User: The target is an MmcQ/YjbR family DNA-binding protein from Cytophagales.

Target sequence: MTNNQFAELVLSFEGVIEHAHFDRRAFKVDKKRIFTTLQESSQTANVRLSIEEQKIFCDYGPSIFPIPNKWGDQGWTTLDLAHLEKHLVLEILTSGYQLVFQK

Starting binder: GIQLTPRMREKLRLFPELAARALAELERLVARIRARGGQPTDDEYDEVMLILMFFDGDWDDFQRILNQ

Co-folded model of the target and the binder:
Amino acid sequence: MTNNQFAELVLSFEGVIEHAHFDRRAFKVDKKRIFTTLQESSQTANVRLSIEEQKIFCDYGPSIFPIPNKWGDQGWTTLDLAHLEKHLVLEILTSGYQLVFQK
Amino acid sequence: GIQLTPRMREKLRLFPELAARALAELERLVARIRARGGQPTDDEYDEVMLILMFFDGDWDDFQRILNQ
């Protein structure tokens, strides 16, 4: 999955807005929290998931893994986009998007 | 001011202008939070998170900075 395909997919979710932030692009639901970011230089994304969903998706393979620090302990999960197909990324983004509305 | 971590120093060496801007923003956020007292707002939390992800740091680094 390319950087442009990822950004397009994230922005297709209702109410999602973007702002650039130094070395990455950040995406949030308007008036809610940031739920995903894209670092184009490494072709990686971070998505905040519930701990339950993080475990499920990380079990798919090595291209989905928690950030190896306290962010990962809070559900922040790295996607190596070069090795992931659109339908799986869409499932992960849907999980992160839904979590925003649960708080 | 903010005491620099080794990771912040490395980013300043590799990306001096970008890292300087990120530190300046972090300093403004810290000053605002300290002046108000209490905890960061959700927006402040998210902004700090993005800055610390740039520095390869985490929330423990921010707590040390706030409480130093």

Model: All structures and binding outcomes here are predictions from modelled interfaces, not measurements.

User: Does E47Y+G57Y reduce the binder's predicted affinity for the target?

Model: No, it leaves it about as is. In the binder's third helix, Tyr47 rests against the target's His21, where Glu47 makes a hydrogen bond. Loop position 57 bonds to the target's Trp71 through its backbone, which tyrosine can do as well as glycine. The starting design remains the reference.

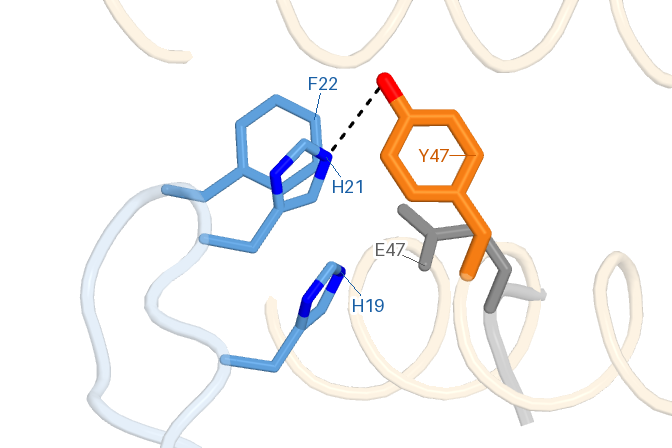
E47Y beside the target's His19, His21 and Phe22, with the old side chain gray, the new one orange and target residues blue. Each close-up shows one of several predicted models, with close polar atoms joined by dashes; the text goes by what most predictions agree on, which may be fewer bonds.

User: Should I expect M49A+M53D to leave binding intact, or change it?

Model: Expect a change, much for the worse. Both third-helix methionines lie against the target's Trp71 and Trp76, and Met49 also reaches its Ile34. The edited binder cannot be placed reliably, so its contacts are unknown. Shrinking one greasy side chain and charging the other plausibly ruins the hydrophobic core of the interface. Both edits are dropped.

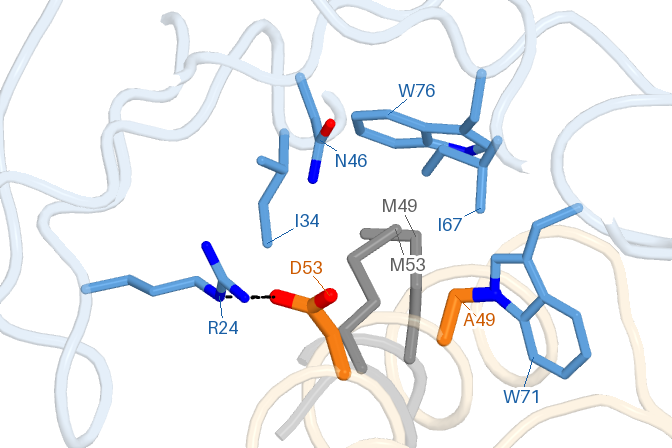
M49A+M53D with the target's Ile34, Trp71 and Trp76.

User: What's the likely effect of L50I?

Model: Likely no real change in binding. Binder residue 50 still meets the target's His21 and Ile34, while trading Ala26 for Arg24. This patch seems to accept either hydrophobic shape. The reference keeps leucine.

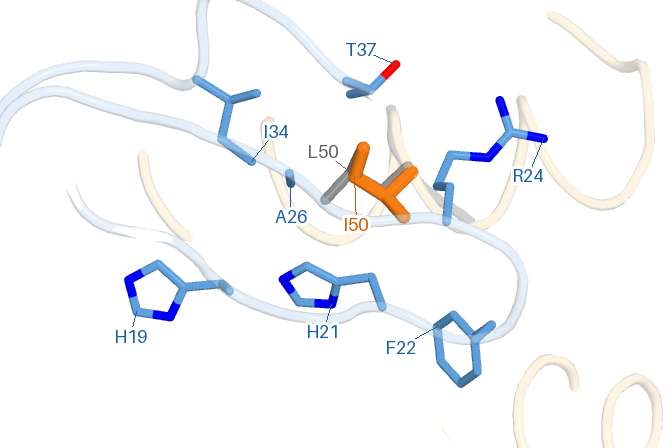
L50I among the target's His21, Arg24, Ala26 and Ile34.

User: Does E25V confer improved recognition of the target?

Model: No; predicted recognition is essentially unaffected. Valine, in the binder's second helix, leans on the target's Phe22 just as glutamate does, suggesting that this contact needs no charge. Glu25 stays.

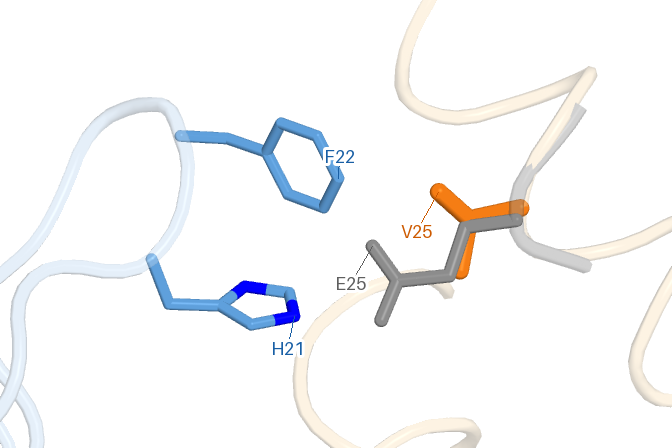
E25V near the target's His21 and Phe22.

User: Evaluate the effect of M49F on affinity.

Model: Predicted affinity increases. The binder's Phe49 retains the target's Trp71 and Trp76 and reaches Ile67 in place of Ile34. A rigid aromatic ring probably fills this tryptophan-lined pocket better than flexible methionine. Its neighbors adjust too: the binder's Val48 now meets Trp71, and Met53 shifts from Trp76 toward the target's Arg24. This design becomes the reference.

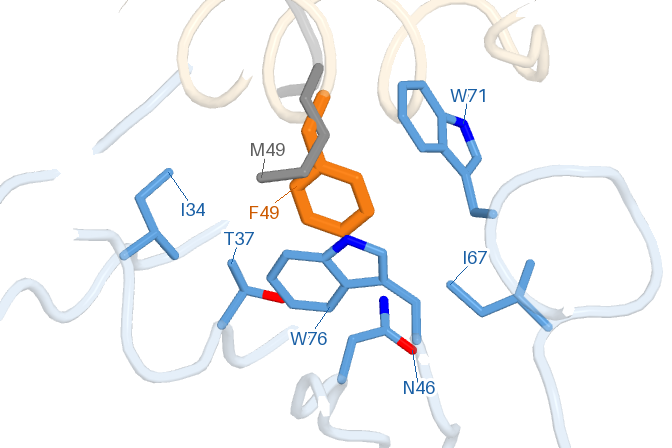
M49F amid the target's Ile34, Ile67, Trp71 and Trp76.

User: Assess whether M53F damages binding.

Model: It does; predicted binding suffers badly. The binder's Met53 fits against the target's Arg24, Ile67 and Trp71, with a backbone hydrogen bond to Arg24. Phenylalanine picks up the target's Asn46 but loses both that bond and Trp71. The space may need a slimmer, more pliable chain, and Met53 stays.

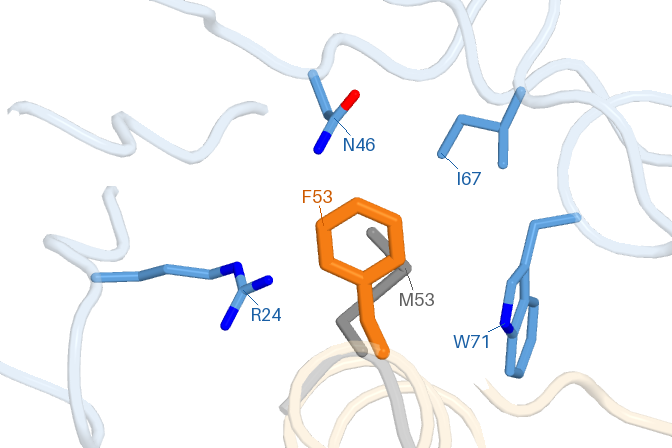
M53F with the target's Arg24, Asn46, Ile67 and Trp71.

User: Does E25Y+D60N reduce affinity?

Model: Yes, the model has it falling sharply. The binder's Tyr25 adds the target's His21 to its Phe22 contact, but Asn60, in the fourth helix, all but leaves the target's Lys70. The binder's Asp58 also loses its hydrogen bond to that lysine's backbone. Removing a negative charge near Lys70 is a plausible cause, though the tyrosine could share the blame. Neither is kept.

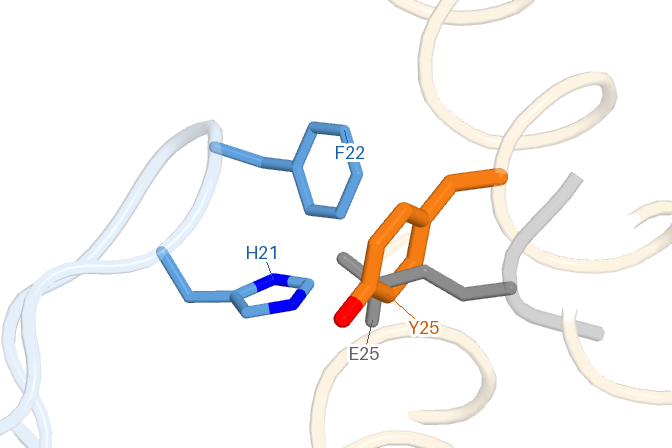
E25Y beside the target's His21 and Phe22.

User: Should I expect M53Q+D60Y to leave binding intact, or change it?

Model: Expect it to change for the worse. The binder's Gln53 hydrogen-bonds to the target's Thr37 and Asn46 but gives up Ile67 and Trp71. Tyr60 still touches the target's Lys70, without aspartate's charge. The new polar bonds apparently fail to repay the lost hydrophobic contact, the lost charge, or both. The reference stands.

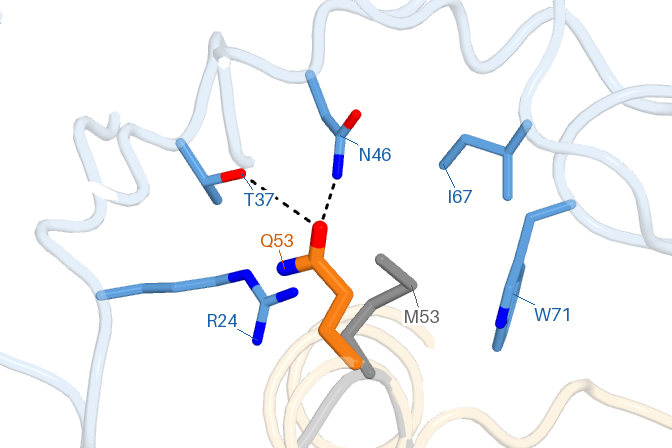
M53Q with the target's Thr37, Asn46, Ile67 and Trp71.

User: What's the likely effect of E25D+F49L?

Model: Likely a loss in binding. The shorter Asp25 hardly reaches the target's Phe22, while Leu49 holds the target's Trp71 and Trp76 but falls short of Ile67. The binder's Met53 slips off Ile67 too. Either edit could be responsible, and both are discarded.

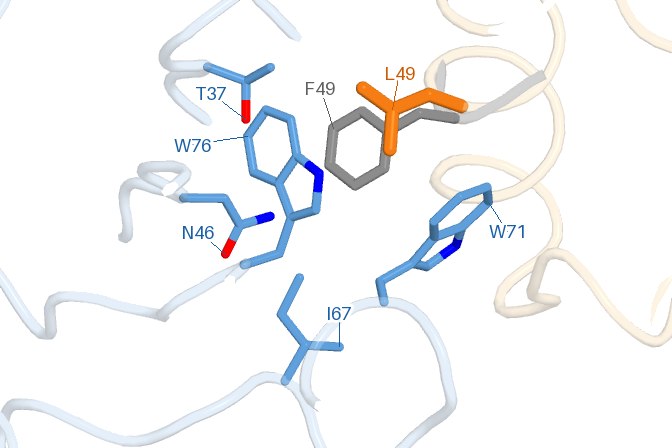
F49L near the target's Ile67, Trp71 and Trp76.

User: Does Y45W+F49I confer improved recognition?

Model: No, predicted recognition worsens greatly. The binder's Tyr45, in the third helix, lies against the target's Trp71 and hydrogen-bonds to its Gln74 and Trp76. Tryptophan, bulkier and lacking the hydroxyl, loses all this and only grazes the target's Arg33. Ile49, like leucine, misses Ile67. Both changes probably loosen the hold around the target's tryptophans, and neither carries forward.

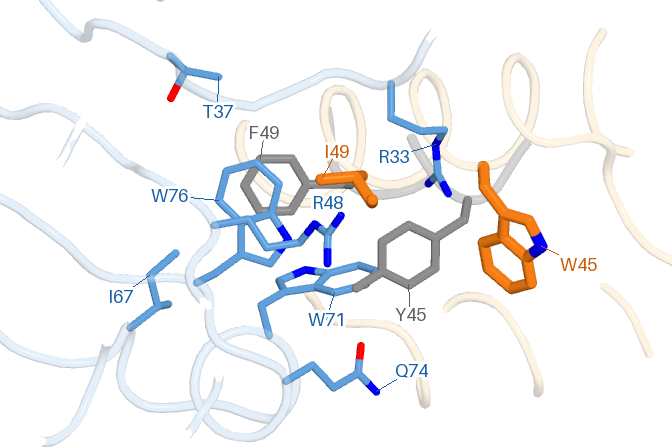
Y45W+F49I with the target's Arg33, Ile67, Trp71, Gln74 and Trp76.

User: Evaluate the effect of D43N+L52M on affinity.

Model: Computed affinity increases. Both sit in the binder's third helix. Met52 settles against the target's Trp71, which Leu52 only brushes in the reference. Position 43 stays peripheral, skimming the target's Lys32 and now Arg33. Methionine's longer reach is the more visible explanation, although the edits are not separated. Both join the reference.

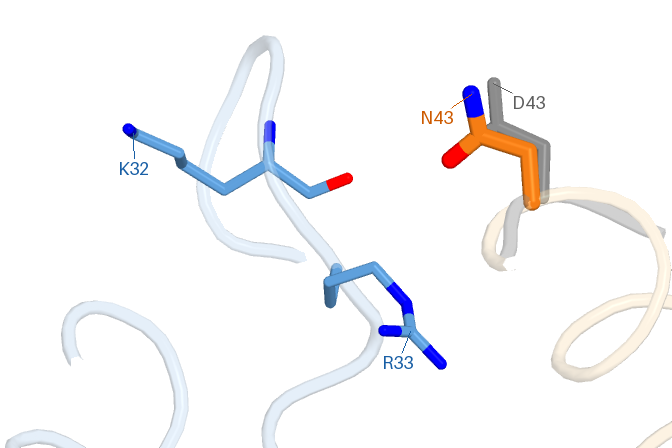
D43N near the target's Lys32 and Arg33.

User: Assess whether L18M+G57D damages binding.

Model: It doesn't; predicted binding improves. Met18, in the binder's second helix, keeps leucine's contact with the target's Phe22, and Asp57 keeps the backbone bond to Trp71. The binder's Glu25 gains a hydrogen bond to the target's His21, while Asp58 loses touch with Trp71. These small shifts don't clearly explain the gain. This is the new reference.

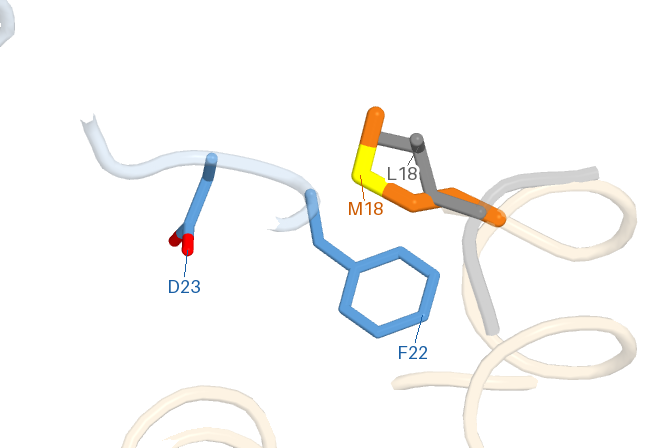
L18M beside the target's Phe22 and Asp23.

User: Does F49H+M52F reduce affinity?

Model: Yes, it is predicted to. The binder's His49 stays between the target's Trp71 and Trp76 but loses Ile67, while Phe52 maintains the Trp71 contact. A smaller, more polar ring probably suits the pocket less well, though Phe52 may contribute. The reference is unchanged.

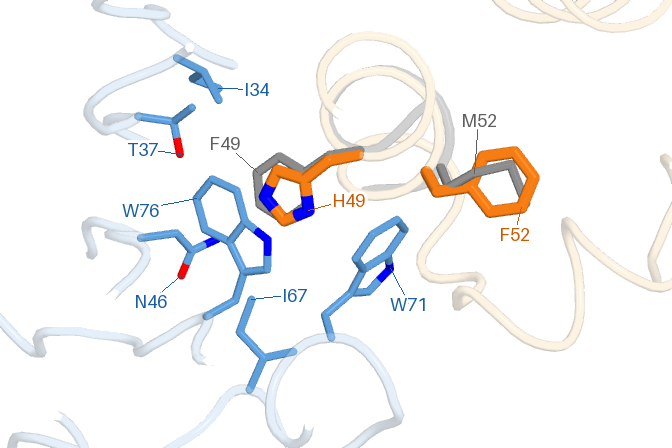
F49H+M52F with the target's Ile67, Trp71 and Trp76.

User: Should I expect M18G+R21Q to leave binding intact, or change it?

Model: Expect it to stay about intact. In the binder's second helix, Gly18 nearly loses the target's Phe22, while Gln21 rests on that ring as arginine does. This suggests that the side chain at 18 is not essential. The reference retains Met18 and Arg21.

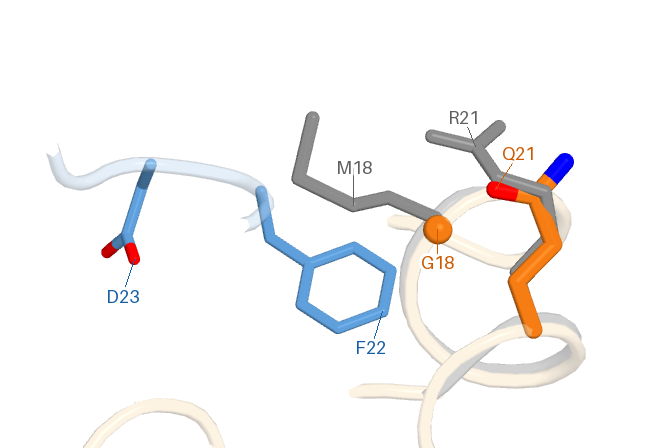
M18G+R21Q near the target's Phe22 and Asp23.

User: What's the likely effect of R21F+D58N?

Model: Likely a large loss in binding. The binder's Phe21 still meets the target's Phe22, but Glu25 loses its bond to His21. In the binder's loop, Asn58 keeps the target's Asn69 yet lets go of Lys70, including the hydrogen bond to its backbone. Aspartate is the stronger acceptor and complements lysine's charge, so its removal is the likelier cause, though Phe21 is not cleared. Both are dropped.

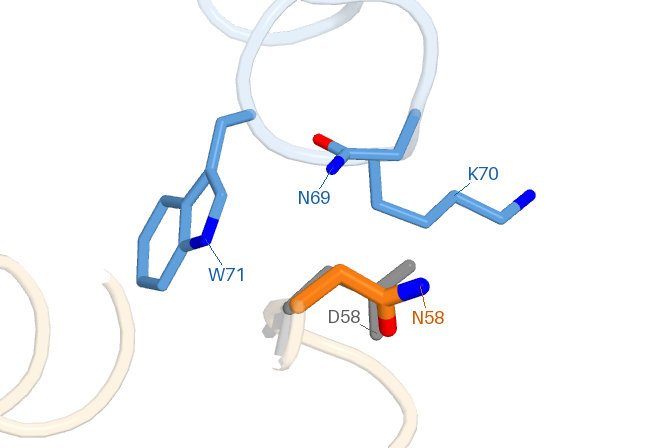
D58N with the target's Asn69, Lys70 and Trp71.

User: Does D46W+I51L confer improved recognition?

Model: No, modelled recognition is far worse. In the third helix, the binder's Asp46 forms a salt bridge with the target's Arg33 and a hydrogen bond to the Ile34 backbone. Tryptophan makes neither, and the binder's Asp42 loses its own bonds to Arg33. New contacts, from Trp46 to the target's Trp76 and from Leu51 to its His21, evidently don't compensate. Neither edit is kept.

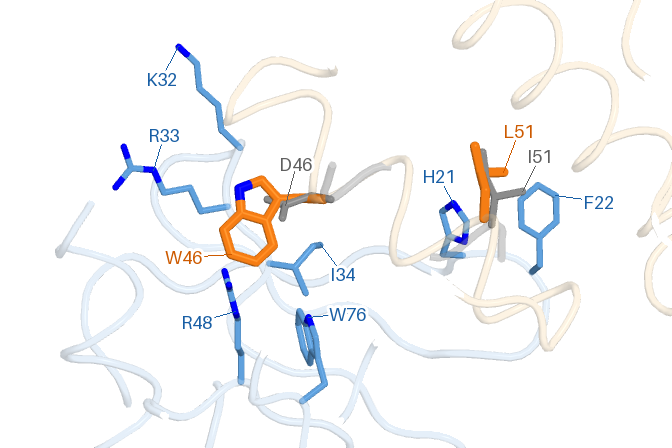
D46W+I51L with the target's His21, Arg33, Ile34 and Trp76.

User: Which design is best overall?

Model: The one carrying L18M+D43N+M49F+L52M+G57D. It is predicted to bind far better than the start, with a confidently modelled interface.

Final binder: GIQLTPRMREKLRLFPEMAARALAELERLVARIRARGGQPTDNEYDEVFLIMMFFDDDWDDFQRILNQ

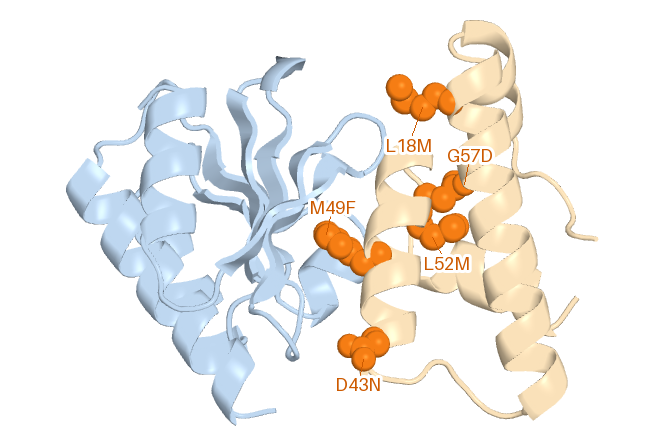
The final complex, with the target pale blue, the binder pale orange and side chains that differ from the start as orange spheres.

User: What does this target want from a binder?

Model: The predictions favor a close hydrophobic fit around the target's Ile67, Trp71 and Trp76. On the binder, that means phenylalanine at 49, flexible methionine at 53 and probably 52, and Tyr45 with its hydrogen bonds to the target's Gln74 and Trp76.

They also favor acidic binder residues on either side: Asp42 and Asp46 at the target's Arg33, and Asp58 and Asp60 at its Lys70. The binder's contacts with the target's His21 and Phe22 look more forgiving, tolerating Ile50, Val25, or Gly18 with Gln21.

The things to avoid are smaller or polar side chains at binder position 49, an aromatic or polar one at 53, tryptophan at 45, and removing the charge at 46, 58 or 60. Of these, only Phe53 is seen alone, so the other warnings are inferences from paired edits.